# Substitutions in a minibinder against thioredoxin TrxC

The target was thioredoxin TrxC from Paracoccaceae.

Target sequence: MAEGLKLTCLECGQVNRVPADRLGSGPICGVCGATLADGRVREVDLAMLEKAARTDALPLVVDFWAPWCGPCRMMAPQYSEAAKALKGAARLVKLNTEEHPEAGSRYGIRGIPMLAAYRGGREAARQAGAMPAAGIVDWVRRAV

Starting binder sequence: DLIERVREFMREAAEFYEEHGLDQEDLEPMLGHFRELLRELEEGMTPRLVARAENRLRIARGMMEQLASQ

This is the structural model for those sequences.
């Protein structure tokens, strides 16, 4: 049966198929047992970001950040709150641009924090600058 | 000269934060990360280190431009 929404496991990379009516039931990866859509922000590397953004049926949002970035630090709890509010509607991840210097050129990052939203294997929107949780939720809902 | 560009950026950032009344608690961690980068560059440049330095300079300038436009 090929029914279900594709979701890349953000821990091991396995593509899972999850029925849409099971997204709220705490789906887990069939290979490694990690939760697939629990409303928690996960840190990802470039390979995972690219795979999930291309493959996933559920929208994916990435926060490009760095440890030295004050506005990024201030936004982090707001982004986590937004991830909880968007559970089941989108998955929110983050990528440390210090650990992945090629991300800047690959994704055209001009300043951080920068959010990018992906739907249907394509970038649907991007937004530069820190936002409160309500602003992040609203922006994601309009973008995807 | 990449090392001098990093030093110049650090001076520019300190002036920018003072001029705009921005939080020194945000500036100091950033300057600390740049001081560590300078130490690494002075010990020996590699292509990977150069790419990281260029990336950080560009993104940090972009962050400051975003703050200036608030």
């Amino acid at each position: 049966m090929a029914e279900g929404l594709k979701l890349t496991c953000l821990e091991c990379g396995q593509v899972n198929r999850v029925p849409a009516d099971r997204l709220g039931s705490g789906p887990i990866c069939g290979v490694c047992g990690a939760t697939l859509a629990d409303g928690r922000v996960r840190e990802v590397d470039l390979a995972m970001l690219e795979k999930a953004a291309r493959t996933d049926a559920l929208p994916l949002v990435v926060d490009f950040w760095a440890p030295w970035c004050g506005p990024c630090r201030m936004m982090a709890p707001q982004y986590s709150e937004a991830a909880k509010a968007l559970k089941g509607a989108a998955r929110l991840v983050k990528l440390n641009t210090e650990e992945h210097p090629e991300a800047g050129s690959r994704y055209g990052i001009r300043g951080i924090p920068m959010l990018a939203a992906y739907r249907g294997g394509r970038e649907a929107a991007r937004q530069a600058g820190a936002m409160p949780a309500a602003g992040i939720v609203d922006w994601v809902r309009r973008a995807v | 000269d990449l090392i001098e560009r990093v030093r110049e950026f650090m001076r520019e950032a300190a002036e920018f934060y003072e001029e705009h009344g921005l939080d020194q608690e945000d500036l100091e961690p950033m300057l600390g990360h740049f001081r560590e980068l300078l130490r690494e560059l002075e010990e020996g440049m590699t292509p990977r280190l150069v790419a990281r330095a260029e990336n950080r300079l560009r993104i940090a300038r972009g962050m400051m431009e975003q703050l200036a436009s608030q």

All structures and effects on binding described here were computed rather than measured, and may be mistaken.

Design 1. L67K replaced a leucine near the end of the binder's third helix that rested against target Pro71. The predicted effect was negative, and the starting sequence remained the template. Lys67 found no lasting partner, and the binder's Met63 and Gln66 lost contact with target Cys69 and Gly111, respectively, though a few contacts formed elsewhere. A charged side chain was probably a poor cover for the nonpolar proline ring.

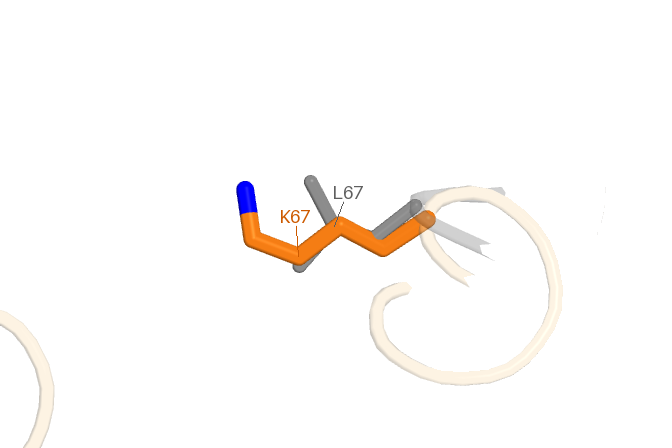
L67K, with the old binder overlaid on the new pose, the old side chain gray and the new one orange; target residues are blue in close-ups, but none is near enough to appear here. In every panel, a dashed line is a polar contact in that particular model; the text goes by what most predictions agree on, which may be fewer bonds.

Design 2. I59L changed a third-helix isoleucine that lay among target Trp68, Thr97, Ile109, Gly111 and Ile112. The design was a better predicted binder and became the template. Leu59 touched the same residues apart from Gly111, so added contacts did not explain the gain. Leucine branches farther from the backbone and favors helices more than isoleucine does, which may have suited this largely hydrophobic site.

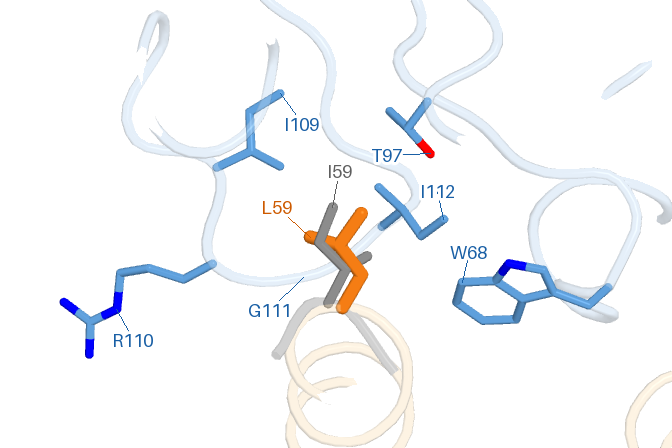
I59L with target Trp68, Thr97, Ile109, Arg110, Gly111 and Ile112.

Design 3. A60W put a tryptophan in place of the small third-helix alanine that touched target Trp68. It came out far behind the template in the prediction and was dropped. Trp60 still touched Trp68 and reached nothing new. The contacts gave no clear cause, but there may have been too little room for a second bulky ring so close to the target's own.

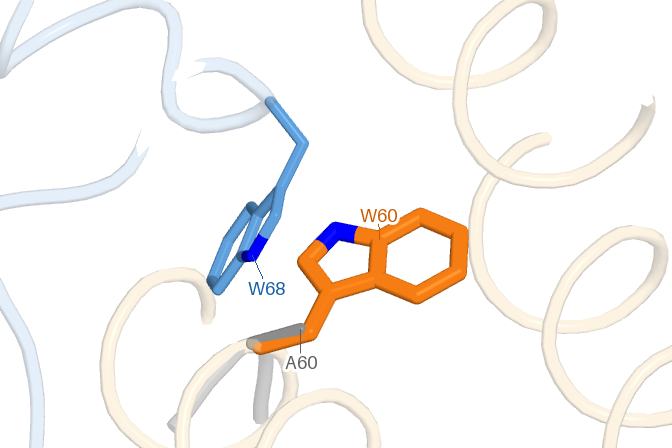
A60W beside target Trp68.

Design 4. R56Y exchanged a third-helix arginine that lay along target Trp68 and formed a salt bridge with target Glu98. This design was far inferior by the score, so the template stood. Tyr56 kept the Trp68 contact but could not supply the charge pair. The binder's His33 left target Pro67 and hydrogen-bonded to Glu98, while its Asn55 lost a hydrogen bond to the backbone of target Thr97. Losing the salt bridge probably mattered, and the broad ring may have disturbed its neighbors as well.

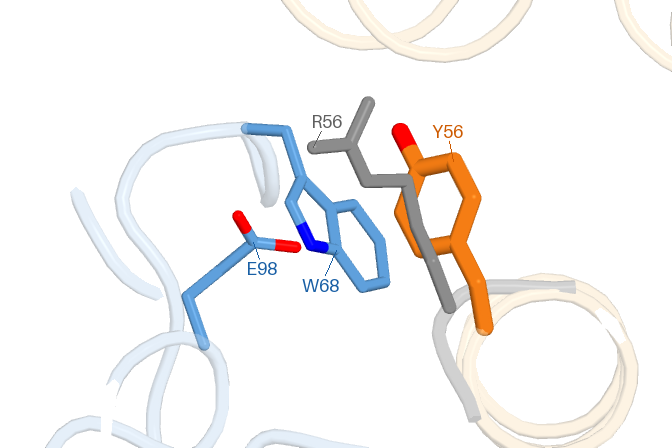
R56Y with target Trp68 and Glu98.

Design 5. M63V shortened a third-helix methionine that stretched across target Trp68, Cys69 and Pro71. The result was a poorer predicted binder and was not kept. Val63 traded Cys69 for target Ile112, and farther along the helix the binder's Gln66 and Leu67 lost target Ala128 and Pro71, respectively. A long, flexible side chain seemed to follow this surface better than a short, branched one.

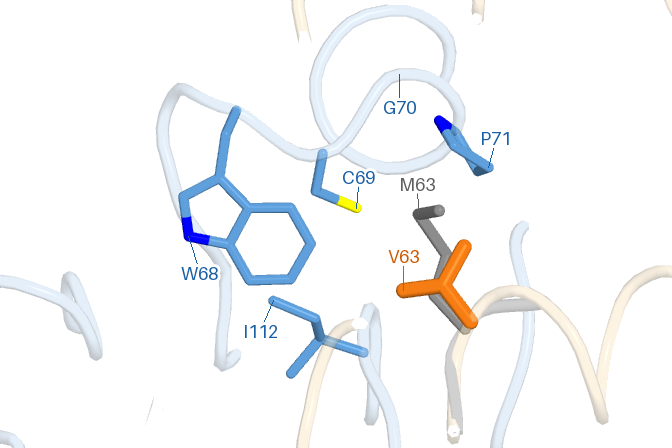
M63V with target Trp68, Cys69, Gly70, Pro71 and Ile112.

Design 6. R52T altered a third-helix arginine that only grazed target Glu98. The prediction was essentially unchanged, and Arg52 stayed in the template. Thr52 had no consistent contact with the target. Although it carried a positive charge near a glutamate, the arginine had apparently contributed little.

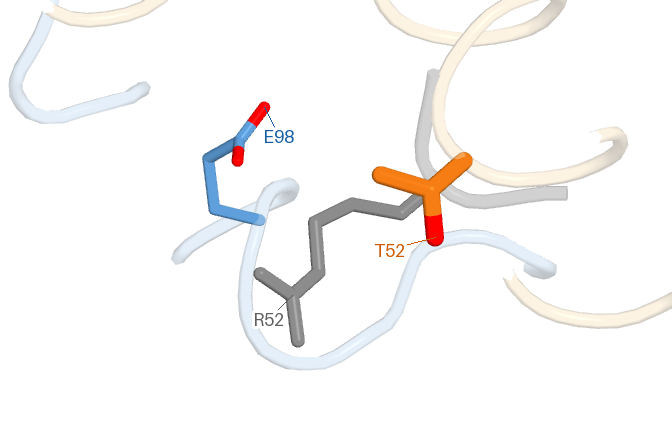
R52T near target Glu98.

Design 7. L67M swapped the binder leucine over target Pro71 for methionine. The design came out level with the template, which was retained. Met67 covered Pro71 as leucine had. Taken with the lysine of design 1, this suggested that nonpolar character mattered more here than exact shape.

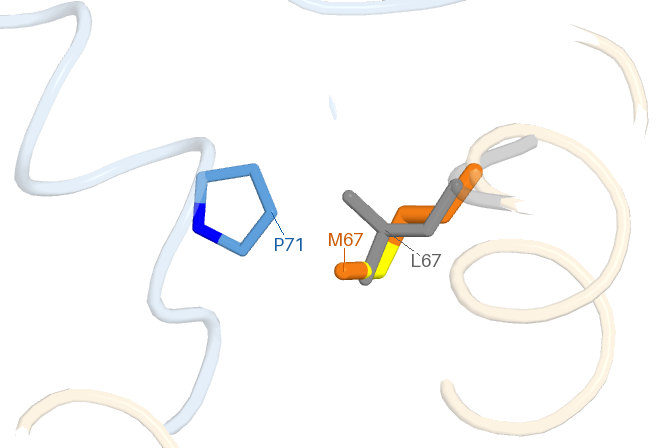
L67M next to target Pro71.

Design 8. L59D placed an aspartate where the binder's leucine met target Trp68, Thr97, Ile109 and Ile112. The predicted effect was negative, and leucine was kept. Asp59 held on to Trp68 and Ile112 and hydrogen-bonded to the backbone of target Gly111, but gave up Thr97 and Ile109. The binder's Asn55 lost its hold on target Thr97 and Pro101, while its Arg48 and Arg52 gained hydrogen bonds to the target backbone. Those bonds probably could not repay the cost of putting a charge among hydrophobic side chains.

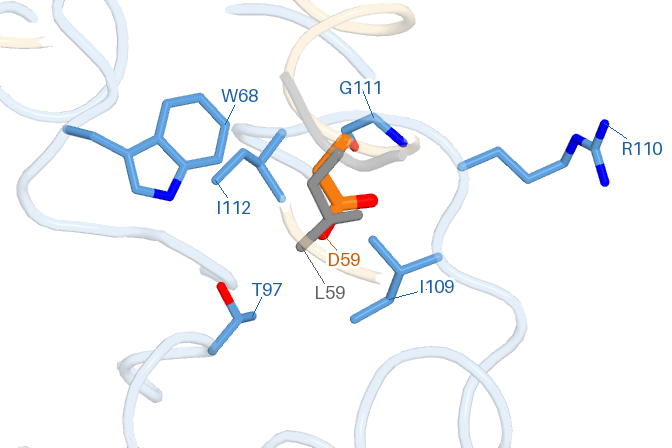
L59D with target Trp68, Thr97, Ile109, Arg110, Gly111 and Ile112.

Design 9. N55Q lengthened a third-helix asparagine that touched target Pro101 and hydrogen-bonded to the backbone of target Thr97. Superior by the score, this design became the template, with Leu59 carried along. Gln55 kept both interactions and added hydrogen bonds to the backbone of target His100 and Gly104. The binder's Arg48 also reached target Pro101 and the Glu99 backbone. The extra methylene likely let the amide reach backbone groups that were too distant for asparagine.

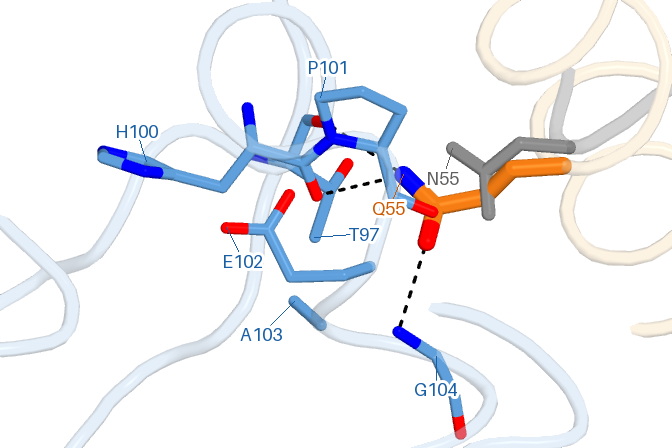
N55Q with target Thr97, His100, Pro101, Glu102, Ala103 and Gly104.

Design 10. Q66N shortened a third-helix glutamine that touched target Gly111 and Ala128 and hydrogen-bonded to the backbone of target Ile112. The predicted effect was neutral, and the substitution was not adopted. Asn66 lacked the hydrogen bond and merely brushed target Gly111, Ala128 and Gly129, and the binder's Leu59 lost contact with Gly111. The glutamine's bond, near the end of the helix, may have been worth little more than a bond to water.

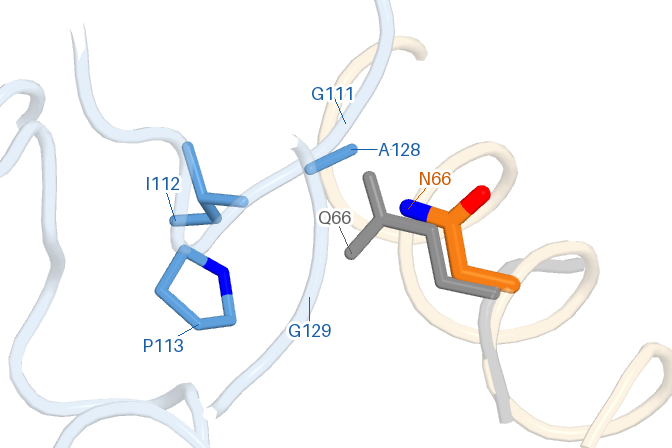
Q66N with target Gly111, Ile112, Pro113, Ala128 and Gly129.

Design 11. Q55F replaced the binder glutamine that touched target Pro101 and bonded to the backbone of target Thr97, His100 and Gly104. The design fell behind in the prediction and was set aside. Phe55 lay against Thr97, Pro101 and Gly104 without hydrogen bonds. The binder's Arg48 and Ala51 both lost Pro101, although its Asp26 paired with target Arg73. With amides of both lengths doing better, this site appeared to reward hydrogen bonding over nonpolar bulk.

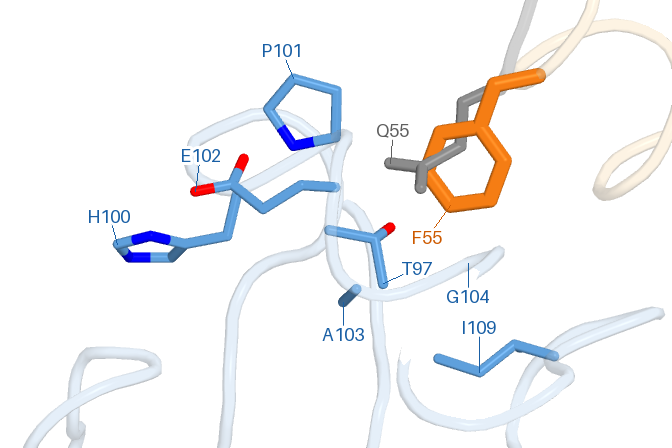
Q55F with target Thr97, His100, Pro101, Gly104, Ile109 and nearby residues.

Design 12. G62L added a side chain to a third-helix glycine that lay just within reach of target Arg110 and Gly111. It was neither a better nor a poorer predicted binder, and the template kept glycine. Leu62 settled against Arg110 and the binder's Met63 gained target Ile112, but its Leu59 and Gln66 both lost Gly111. The gains and losses may simply have canceled.

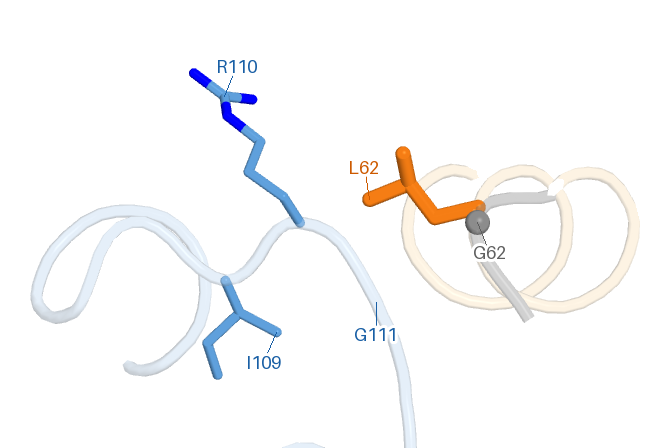
G62L with target Ile109, Arg110 and Gly111.

Design 13. R56P put proline in place of the binder arginine that touched target Trp68 and paired with target Glu98. The design was inferior by the score and was discarded. Pro56 still met Trp68, but the salt bridge was gone. As in design 4, the binder's His33 shifted from target Pro67 to Glu98; its Arg48 also lost target Glu99 and Pro101, while its Asp26 gained the pairing with target Arg73. The missing charge was a likely cause common to both replacements of Arg56, and proline may also have strained the helix.

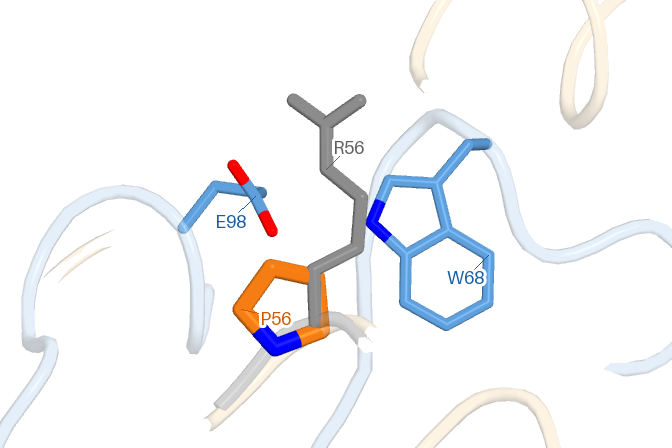
R56P with target Trp68 and Glu98.

Design 14. R52Q changed the binder's Arg52, which in this template rested against target Glu98. The prediction hardly moved, and arginine was retained. Gln52 formed a hydrogen bond with Glu98. Since arginine, threonine and glutamine all fared alike, the position seemed to have little influence, perhaps because the binder's Arg56 already paired with that glutamate.

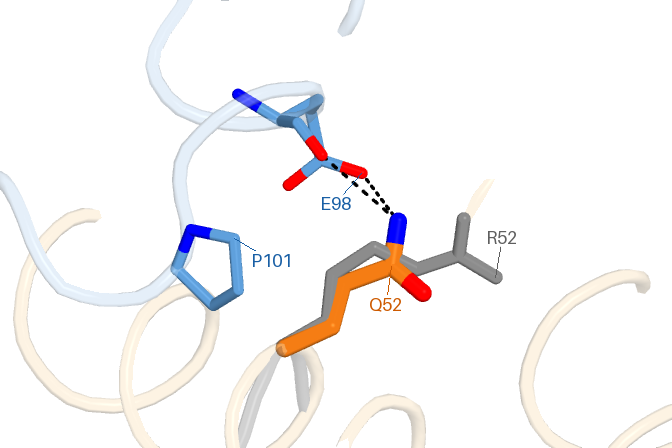
R52Q with target Glu98 and Pro101.

Design 15. P29V replaced a proline in the binder's second helix that made only glancing contact with target Arg73. The predicted effect was positive, and the design became the template, retaining Gln55 and Leu59. Val29 sat against Arg73, and the binder's Asp26 formed a salt bridge with that arginine. The same bridge had appeared in designs 11 and 13, so it did not guarantee a gain. Valine probably helped through closer packing, and perhaps by restoring a backbone NH to the helix.

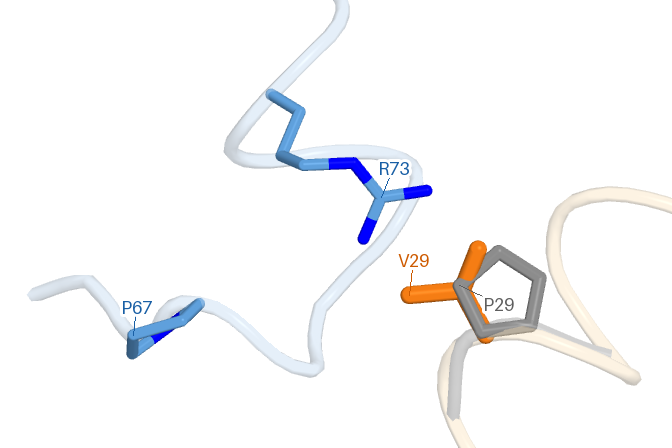
P29V with target Pro67 and Arg73.

Design 16. R58K exchanged a third-helix arginine that by then only skimmed target Arg110. The two versions were about even by the score, so the template was left alone. Lys58 lightly touched target Gly104, Ile109 and Arg110, and the binder's Leu59 lost its Arg110 contact. Such a loosely engaged position could apparently take either basic side chain.

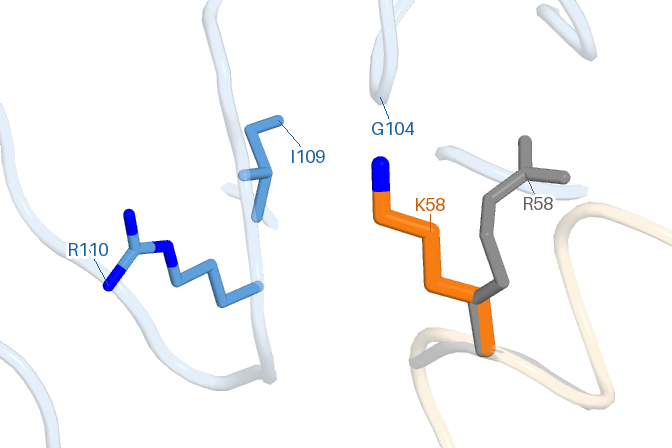
R58K with target Gly104, Ile109 and Arg110.

Design 17. M30W enlarged a second-helix methionine that leaned on target Trp68. This gave a poorer predicted binder, which was not carried forward. Trp30 still touched Trp68, but the binder's Asp26, Leu59 and Gln66 lost target Gly70, Arg110 and Ala128, respectively. Losses on both helices suggested that the rigid ring had shifted how the binder sat.

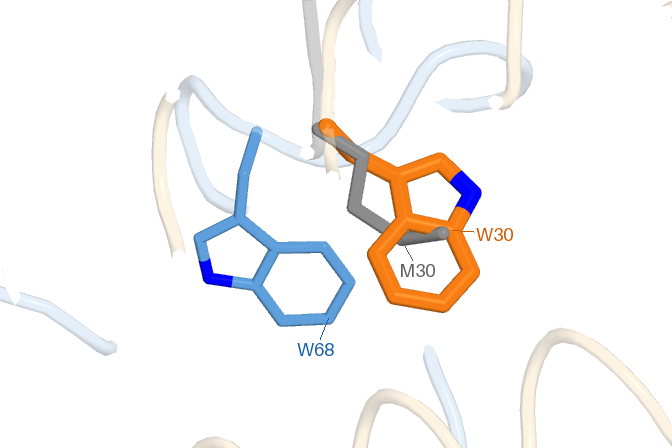
M30W beside target Trp68.

Design 18. L67M again replaced the binder leucine touching target Pro71, this time in the template carrying Val29, Gln55 and Leu59. The predicted effect was negligible, and leucine stayed. Met67 kept the Pro71 contact, as in design 7, supporting the inference that either nonpolar side chain could serve.

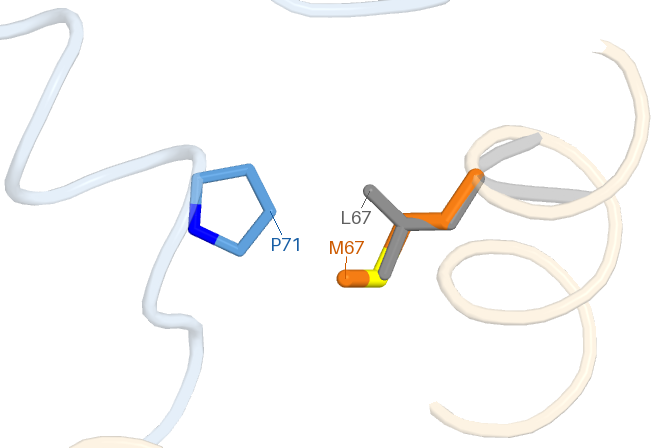
L67M next to target Pro71.

The best design overall was design 15, which combined P29V, N55Q and I59L. It came out far ahead of the starting binder in the prediction, and its interface was modelled with confidence.

Final binder sequence: DLIERVREFMREAAEFYEEHGLDQEDLEVMLGHFRELLRELEEGMTPRLVARAEQRLRLARGMMEQLASQ

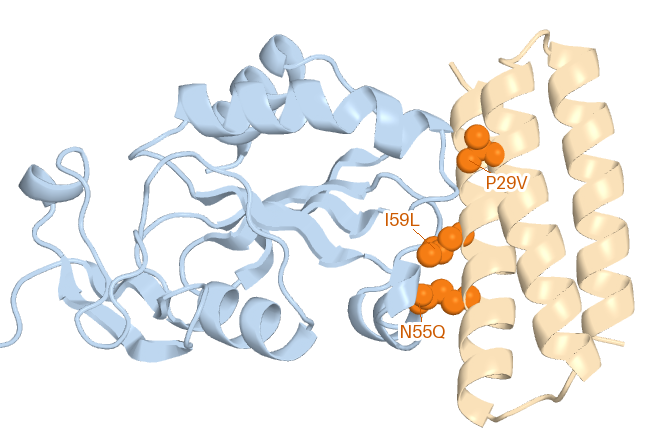
The whole final complex, with the target pale blue, the binder pale orange and the side chains that differ from the start shown as orange spheres.

The predictions favored a binder that surrounded target Trp68 closely without crowding it, using Met30, His33, Arg56, Leu59, Ala60 and Met63. Binder position 59 did best with leucine, reaching toward target Ile109 and Ile112. Position 60 favored small alanine over tryptophan, and positions 30 and 63 favored flexible methionine. Position 67 needed a nonpolar side chain, leucine or methionine, over target Pro71.

Around that center, the predictions favored particular polar partners: Arg56 for target Glu98, and Gln55 for the target backbone at Thr97, His100 and Gly104. Target Arg73 was best met by Val29, with Asp26 supplying the opposite charge. Binder positions 52, 58, 62 and 66 tolerated the substitutions tried. The changes to avoid, as predicted, were charges at the nonpolar positions 59 and 67, tryptophan at 30 or 60, a short branched side chain at 63, and replacements that removed the hydrogen bonds at 55 or the salt bridge at 56.